Designing a nanobody against glycine cleavage system H protein

The target was a bacterial glycine cleavage system H protein.

Target sequence: MPDLSGMRFSQSHEWVKTDGDSATVGITEYAQSQLGDVIYLELPNVGQTLEQGGKLGVIESVKAASDLYSPVAGQVSEVNQELKEHPEYVNQDPYGKGWIIKLAGVKDNSALFDAKAYDAFVQGQSGS

Starting nanobody, numbered sequentially along the chain: QVQLVESGGGLVQAGGSLRLSCAASERNLVGLVMGWFRQAPGKEREFVAAIDWTSGSTDYADSVKGRFTISRDNNKNTISLQMNSLKPEDTAVYYCAAVFGFFARDSEETYNHWGQGTQVTVSS

Backbone model:
Amino acid sequence: MPDLSGMRFSQSHEWVKTDGDSATVGITEYAQSQLGDVIYLELPNVGQTLEQGGKLGVIESVKAASDLYSPVAGQVSEVNQELKEHPEYVNQDPYGKGWIIKLAGVKDNSALFDAKAYDAFVQGQSGS
Amino acid sequence: QVQLVESGGGLVQAGGSLRLSCAASERNLVGLVMGWFRQAPGKEREFVAAIDWTSGSTDYADSVKGRFTISRDNNKNTISLQMNSLKPEDTAVYYCAAVFGFFARDSEETYNHWGQGTQVTVSS
């Protein structure tokens, strides 16, 4: 199990790890398992401003496509270009190589789950 | 926790229209997929339509394409199903359903939250 301490999670199954006013964002192990084999991502532009819960891109698997939502507000500082040729990194290492974007100017991650609360949310799926 | 309340069912003549609504109790709907299923007496529940709350992306069963329209109202946390050109075969109990983050929108097994259902009866 990777160490998820210090990470926060959204109900739409994105994780965020902050360092000062910077953040890294991806999808959770649960999300990649439900999605199946990832084949394509539509990534945002560097410099783009995102709101909390704002659309950051699209992820497509052999089963379906889903929109991705930013768990925090900020400005896109990096996108993981490796995912253009290696979308499977999202499946193989969702918390590491499978990171999707990095944000700058991040101030607030309220209304997000810690790891324990996220695990309970996933098990319940009803928000209980 | 998500609680779903359907309304708008009733009796209508063939060729007529009805509009169903489903209100969701949840304040933060980011990532929520909502849909409509229906069950006629003696038949299995079948997919009708679904919408991703945040993106607005929609899916429809082939049997209702062109006649039914699913939509959302961000101000009221509701989805609607506009049903036009109704046929007697559309008679069923219509259920609202919801789930966060699942991708098989036409499969009832992925939905974790269900309303009580509303009866739609189409007379010939």

All structures and binding outcomes described here were computed, and none was measured.

1. The first mutant combined F100I and F102H in CDR3, and its predicted affinity decreased. In the starting design, binder F100 rested against target Q11 and F121, while F102 only grazed target Q34. The mutant could not be placed reliably on the target. Losing the aromatic ring at 100 or adding polarity at 102 may have been responsible, but the two were not separated. The starting design remained the current lead.

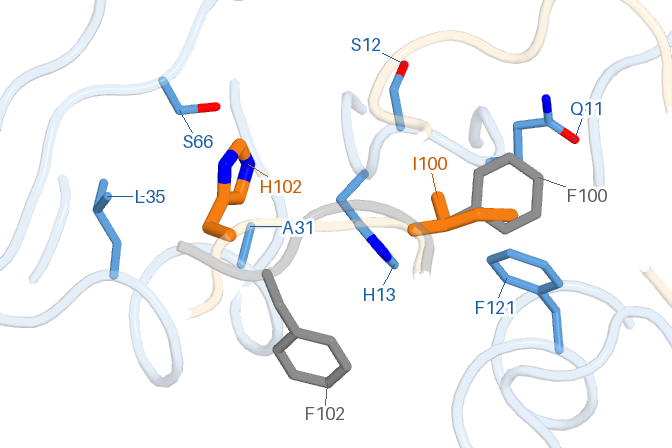
F100I and F102H, overlaid on the earlier pose near target Q11, H13, L35 and F121, with old side chains gray, new ones orange and target residues blue. These views use one predicted model apiece and draw its polar contacts as dashes; the text follows the consensus of the predictions, so the two can differ.

2. The CDR1 edits E26I and G31Y were predicted to diminish binding sharply. Binder E26 had made slight contact with target Q11, as had G31 with target S12 and Y69, and the mutant had no dependable bound structure. Glycine fits tight spaces and allows unusual backbone angles, so a tyrosine may have crowded the interface or reshaped the loop. The lost charge at 26 could also have mattered.

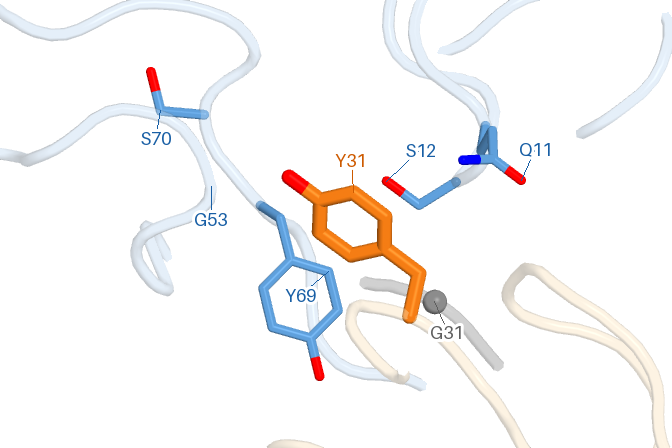
G31Y beside target Q11, S12, G53 and Y69.

3. With S55K in CDR2 and N112Y in CDR3, predicted affinity decreased. Binder S55 had hydrogen-bonded to target D67, and N112 had lain against target Q125. The mutant's placement was uncertain. Lysine might seem a natural partner for aspartate, but its long side chain may not have suited a spot that a short hydroxyl already reached. The tyrosine's share in the result was unknown.

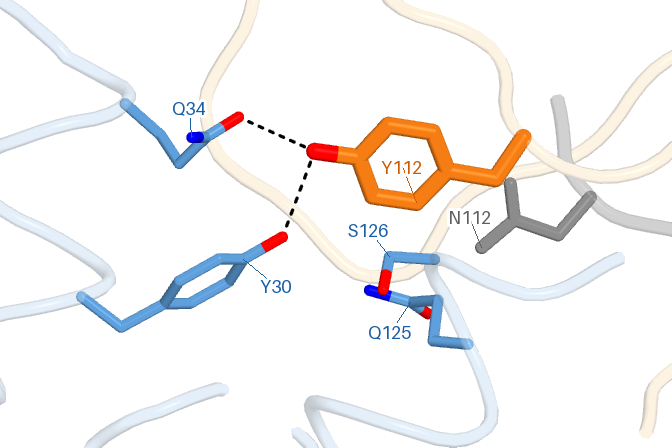
N112Y with target Y30, Q34, Q125 and S126.

4. Pairing N28S in CDR1 with N112D was predicted to diminish binding. Binder N28 had leaned on target Q11 and hydrogen-bonded to it through both backbone and side chain, while N112 had met target Q125. No trustworthy pose emerged. Serine has a shorter reach than asparagine, and aspartate adds a negative charge against an already acidic protein, so either edit could have been costly.

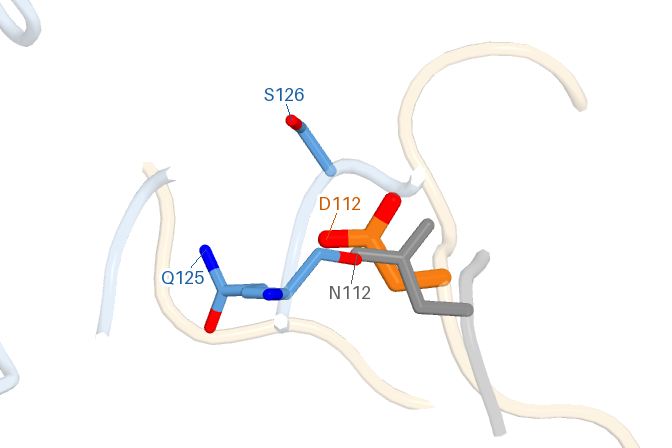
N112D next to target Q125 and S126.

5. The single edit F102M increased predicted affinity. Whereas the phenylalanine had only brushed target Q34, the methionine nestled among target H13, E14, I27, L35, S66 and L68. Its flexible, unbranched side chain probably entered a partly hydrophobic pocket that the rigid ring could not. The gain came even though binder N28 lost a hydrogen bond to target Q11. This mutant became the current lead.

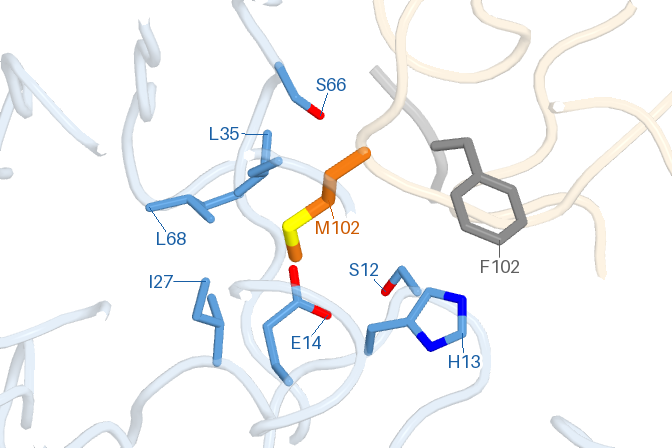
F102M among target H13, E14, I27, L35, S66 and L68, with the old binder overlaid on the new pose.

6. F103G and H113Q, both in CDR3, were together predicted to boost binding. Binder F103 had lain against target Y30 and Q34, whereas the glycine only skimmed target Q34 and A64. Neither residue at 113 held a consistent contact. Elsewhere, binder S55 gained a backbone hydrogen bond to target Y69, and M102 lost its packing against target H13. Glycine may have let the loop settle more comfortably, although neither edit was tested alone. Both were carried forward into the current lead.

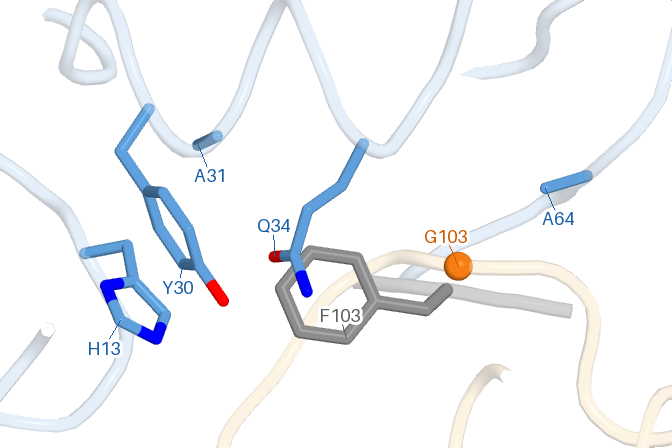
F103G near target Y30, A31, Q34 and A64.

7. Predicted affinity decreased steeply for the mutant carrying L29T and G31Y in CDR1. Binder L29 had touched target Q11 only lightly, and G31 still sat at the edge of target S12 and Y69. The bound arrangement could no longer be modelled with confidence. G31Y had now accompanied a large predicted loss with two different partners, which suggested, without proving it, that position 31 could not accommodate a bulky ring.

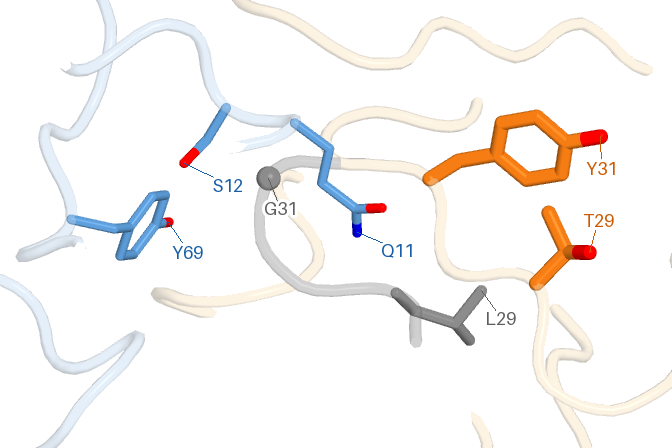
L29T and G31Y, overlaid on the earlier pose near target Q11, S12 and Y69.

8. D52Y in CDR2 was predicted to diminish binding. Binder D52 had hydrogen-bonded to target Y69 while sitting close to the like charge of target D67. The tyrosine removed that repulsion, packed against target S66 and D67, and hydrogen-bonded to the backbone of target A65. However, the bonds to target Y69 from position 52 and from the S55 backbone disappeared. Binder R105 also traded its salt bridge with target D67 for a hydrogen bond to the A65 backbone. The disrupted polar network apparently outweighed the relief of the charge clash.

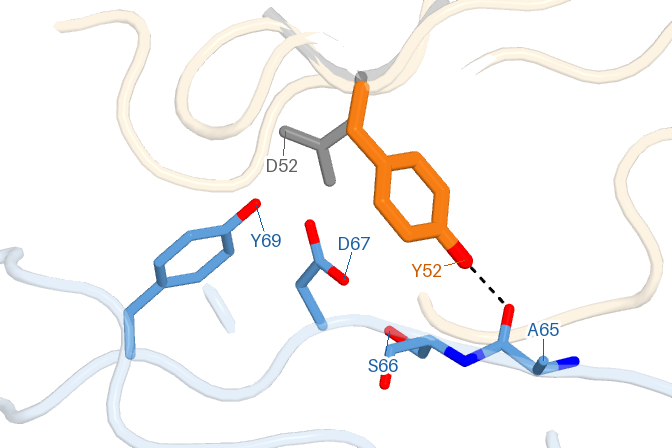
D52Y with target A65, S66, D67 and Y69.

9. When F100W and A104G were made in CDR3, predicted affinity decreased. The tryptophan kept the phenylalanine's packing against target Q11 and F121 and its backbone hydrogen bond to target H13, and added packing and a backbone hydrogen bond with target Q125. Position 104 stayed in marginal contact with target K63 and A64. Binder Q1 gained a hydrogen bond to target S128, while V30 lost its packing against target G53. These contacts did not readily explain the outcome, which showed that a richer interface need not be a more favorable one.

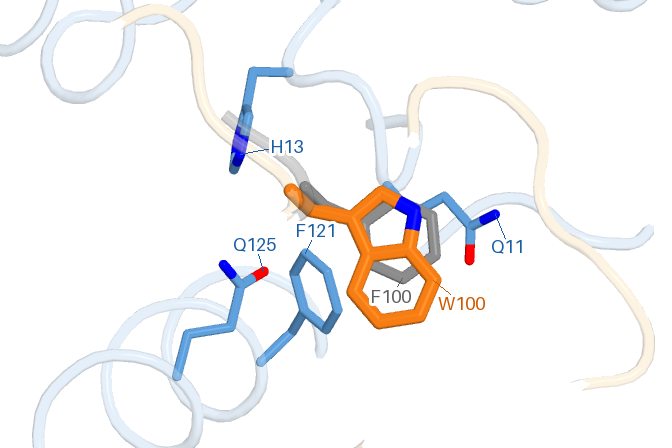
F100W beside target Q11, H13, F121 and Q125.

10. On its own, S55D was predicted to diminish binding greatly. Binder S55 had hydrogen-bonded to target D67 and, through its backbone, to target Y69, and the mutant had no reliable pose. Aspartate cannot donate a hydrogen bond from its side chain, and it probably repelled target D67 in a region that already held binder D52. Together with the S55K mutant, this suggested a preference for a small, neutral donor.

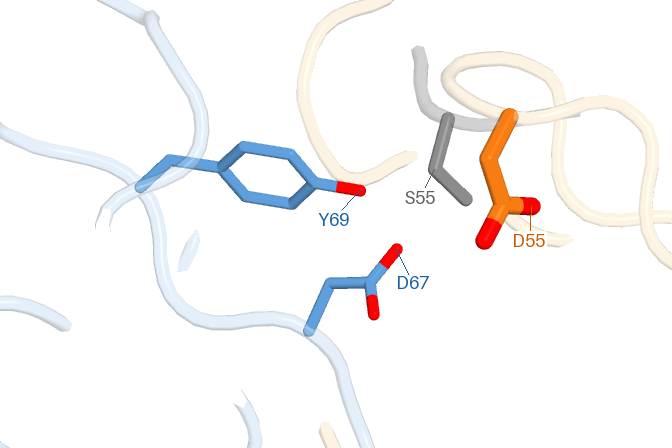
S55D next to target D67 and Y69.

11. T54S in CDR2 left predicted affinity essentially unchanged. The serine lay against target Y69 just as the threonine had, so the extra methyl group seemed to contribute little. The edit was not carried forward.

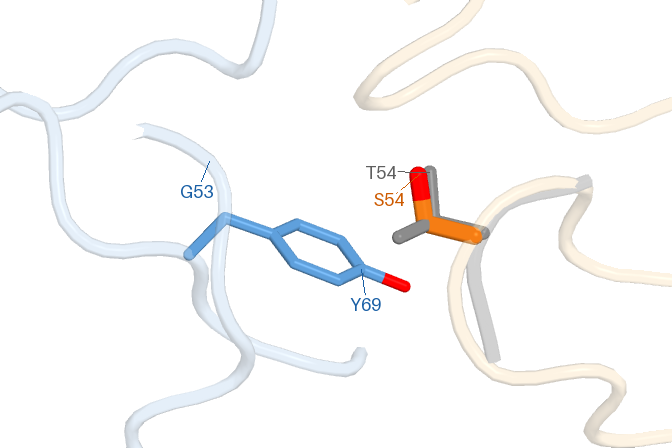
T54S near target G53 and Y69.

12. A large decrease in predicted affinity followed V30I in CDR1 with G103N in CDR3. Binder I30 kept the valine's backbone hydrogen bond to target Q11 and its packing against target G53, but no longer rested on target Y69. N103 made only glancing contact with target Q34, A64 and A65, and binder N28 regained a hydrogen bond to target Q11. Weaker packing at 30 or reduced loop freedom at 103 may have contributed, though the contact changes were modest for so large an effect.

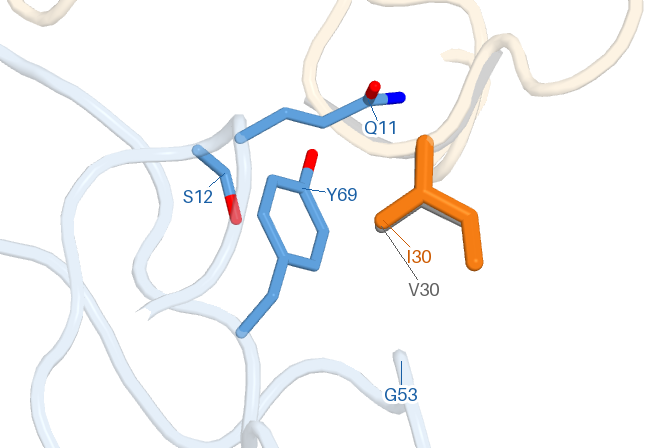
V30I with target Q11, S12, G53 and Y69.

13. V30I combined with G103D was predicted to diminish binding severely. In the current lead, binder V30 had engaged target Q11, G53 and Y69, and G103 had lain just within reach of target Q34 and A64. This mutant could not be positioned with any certainty. A carboxylate may have been unwelcome on the acidic target, but the neutral asparagine had also fared poorly alongside V30I, so charge was unlikely to be the whole explanation.

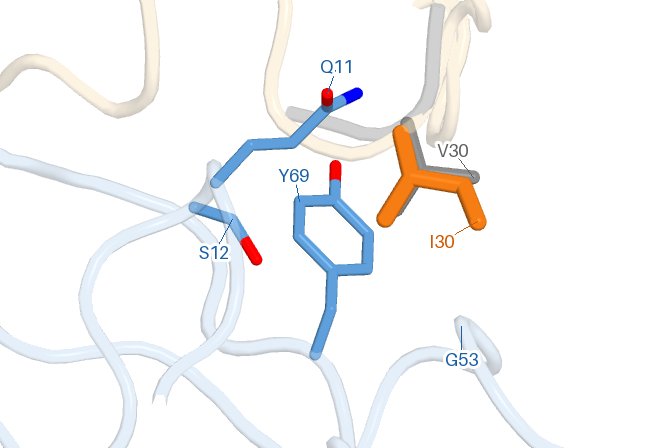
V30I, overlaid on the earlier pose near target Q11, S12, G53 and Y69.

14. For V30Y with G103S, predicted affinity decreased markedly. The binder's new tyrosine preserved the backbone hydrogen bond to target Q11 and the packing against target G53 and Y69, while S103 grazed target Q34, K63 and A64. Binder S55 even gained packing and a hydrogen bond with target Y69, and M102 returned to target H13. The contacts did not account for the loss. Because V30 and G103 had been replaced together in all three mutants, the cost could not be assigned to either.

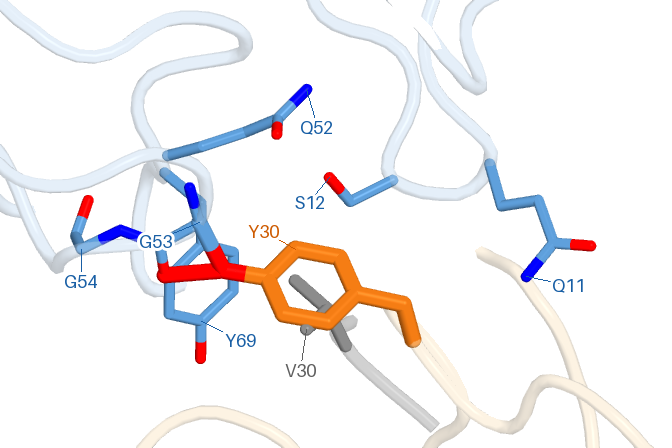
V30Y among target Q11, S12, Q52, G53 and Y69.

15. T54G with N112H was predicted to boost binding. Binder T54 had packed against target Y69, which the glycine scarcely touched. N112 had no lasting contact in the current lead, whereas the histidine lay against target Q125 and S126. The imidazole plausibly supplied useful packing at the end of that helix, and glycine may have eased the CDR2 turn, but their effects were not separated. Both edits were kept.

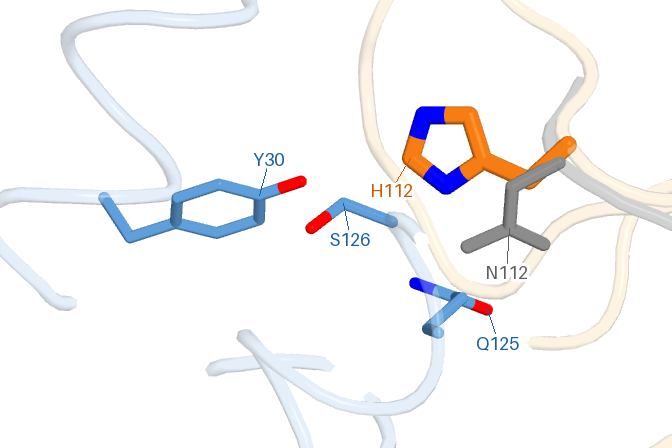
N112H near target Y30, Q125 and S126.

This last mutant was the best design overall. It carried T54G, F102M, F103G, N112H and H113Q, had a confidently modelled interface, and showed a large increase in predicted affinity over the starting nanobody.

Final sequence: QVQLVESGGGLVQAGGSLRLSCAASERNLVGLVMGWFRQAPGKEREFVAAIDWGSGSTDYADSVKGRFTISRDNNKNTISLQMNSLKPEDTAVYYCAAVFGMGARDSEETYHQWGQGTQVTVSS

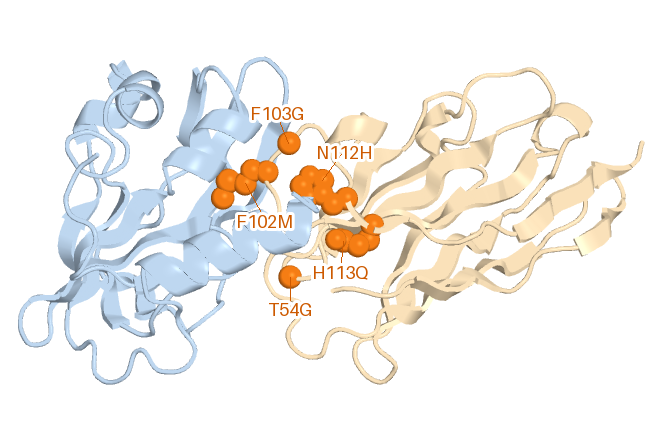
The whole final complex, with the target pale blue, the binder pale orange and the side chains that differ from the start shown as orange spheres.

The predictions favored a binder with a flexible hydrophobic side chain at 102, where methionine, the only edit to help in isolation, ended up among target I27, A31, L35, S66 and L68. Beside it, they favored phenylalanine at 100, which packed against target Q11, F121 and Q125 and made backbone hydrogen bonds to target H13 and Q125. Polar residues completed this side of the interface, with binder H112 against target Q125 and S126, and Q113 hydrogen-bonded to the Q125 backbone.

Around target D67 and Y69, the predictions favored short hydrogen-bonding side chains, binder D52 and S55, supported by the salt bridge from R105 to D67. Position 54 needed little or no side chain. In CDR1, binder N28 and V30 held target Q11 through hydrogen bonds, while the compact valine also packed against target G53 and Y69.

The clearest things to avoid, by these predictions, were a negative charge at 55 and a bulky ring at 52. Evidence from paired edits also argued against lysine at 55, tyrosine at 31, isoleucine or tryptophan at 100, and enlarging V30 while replacing the glycine at 103.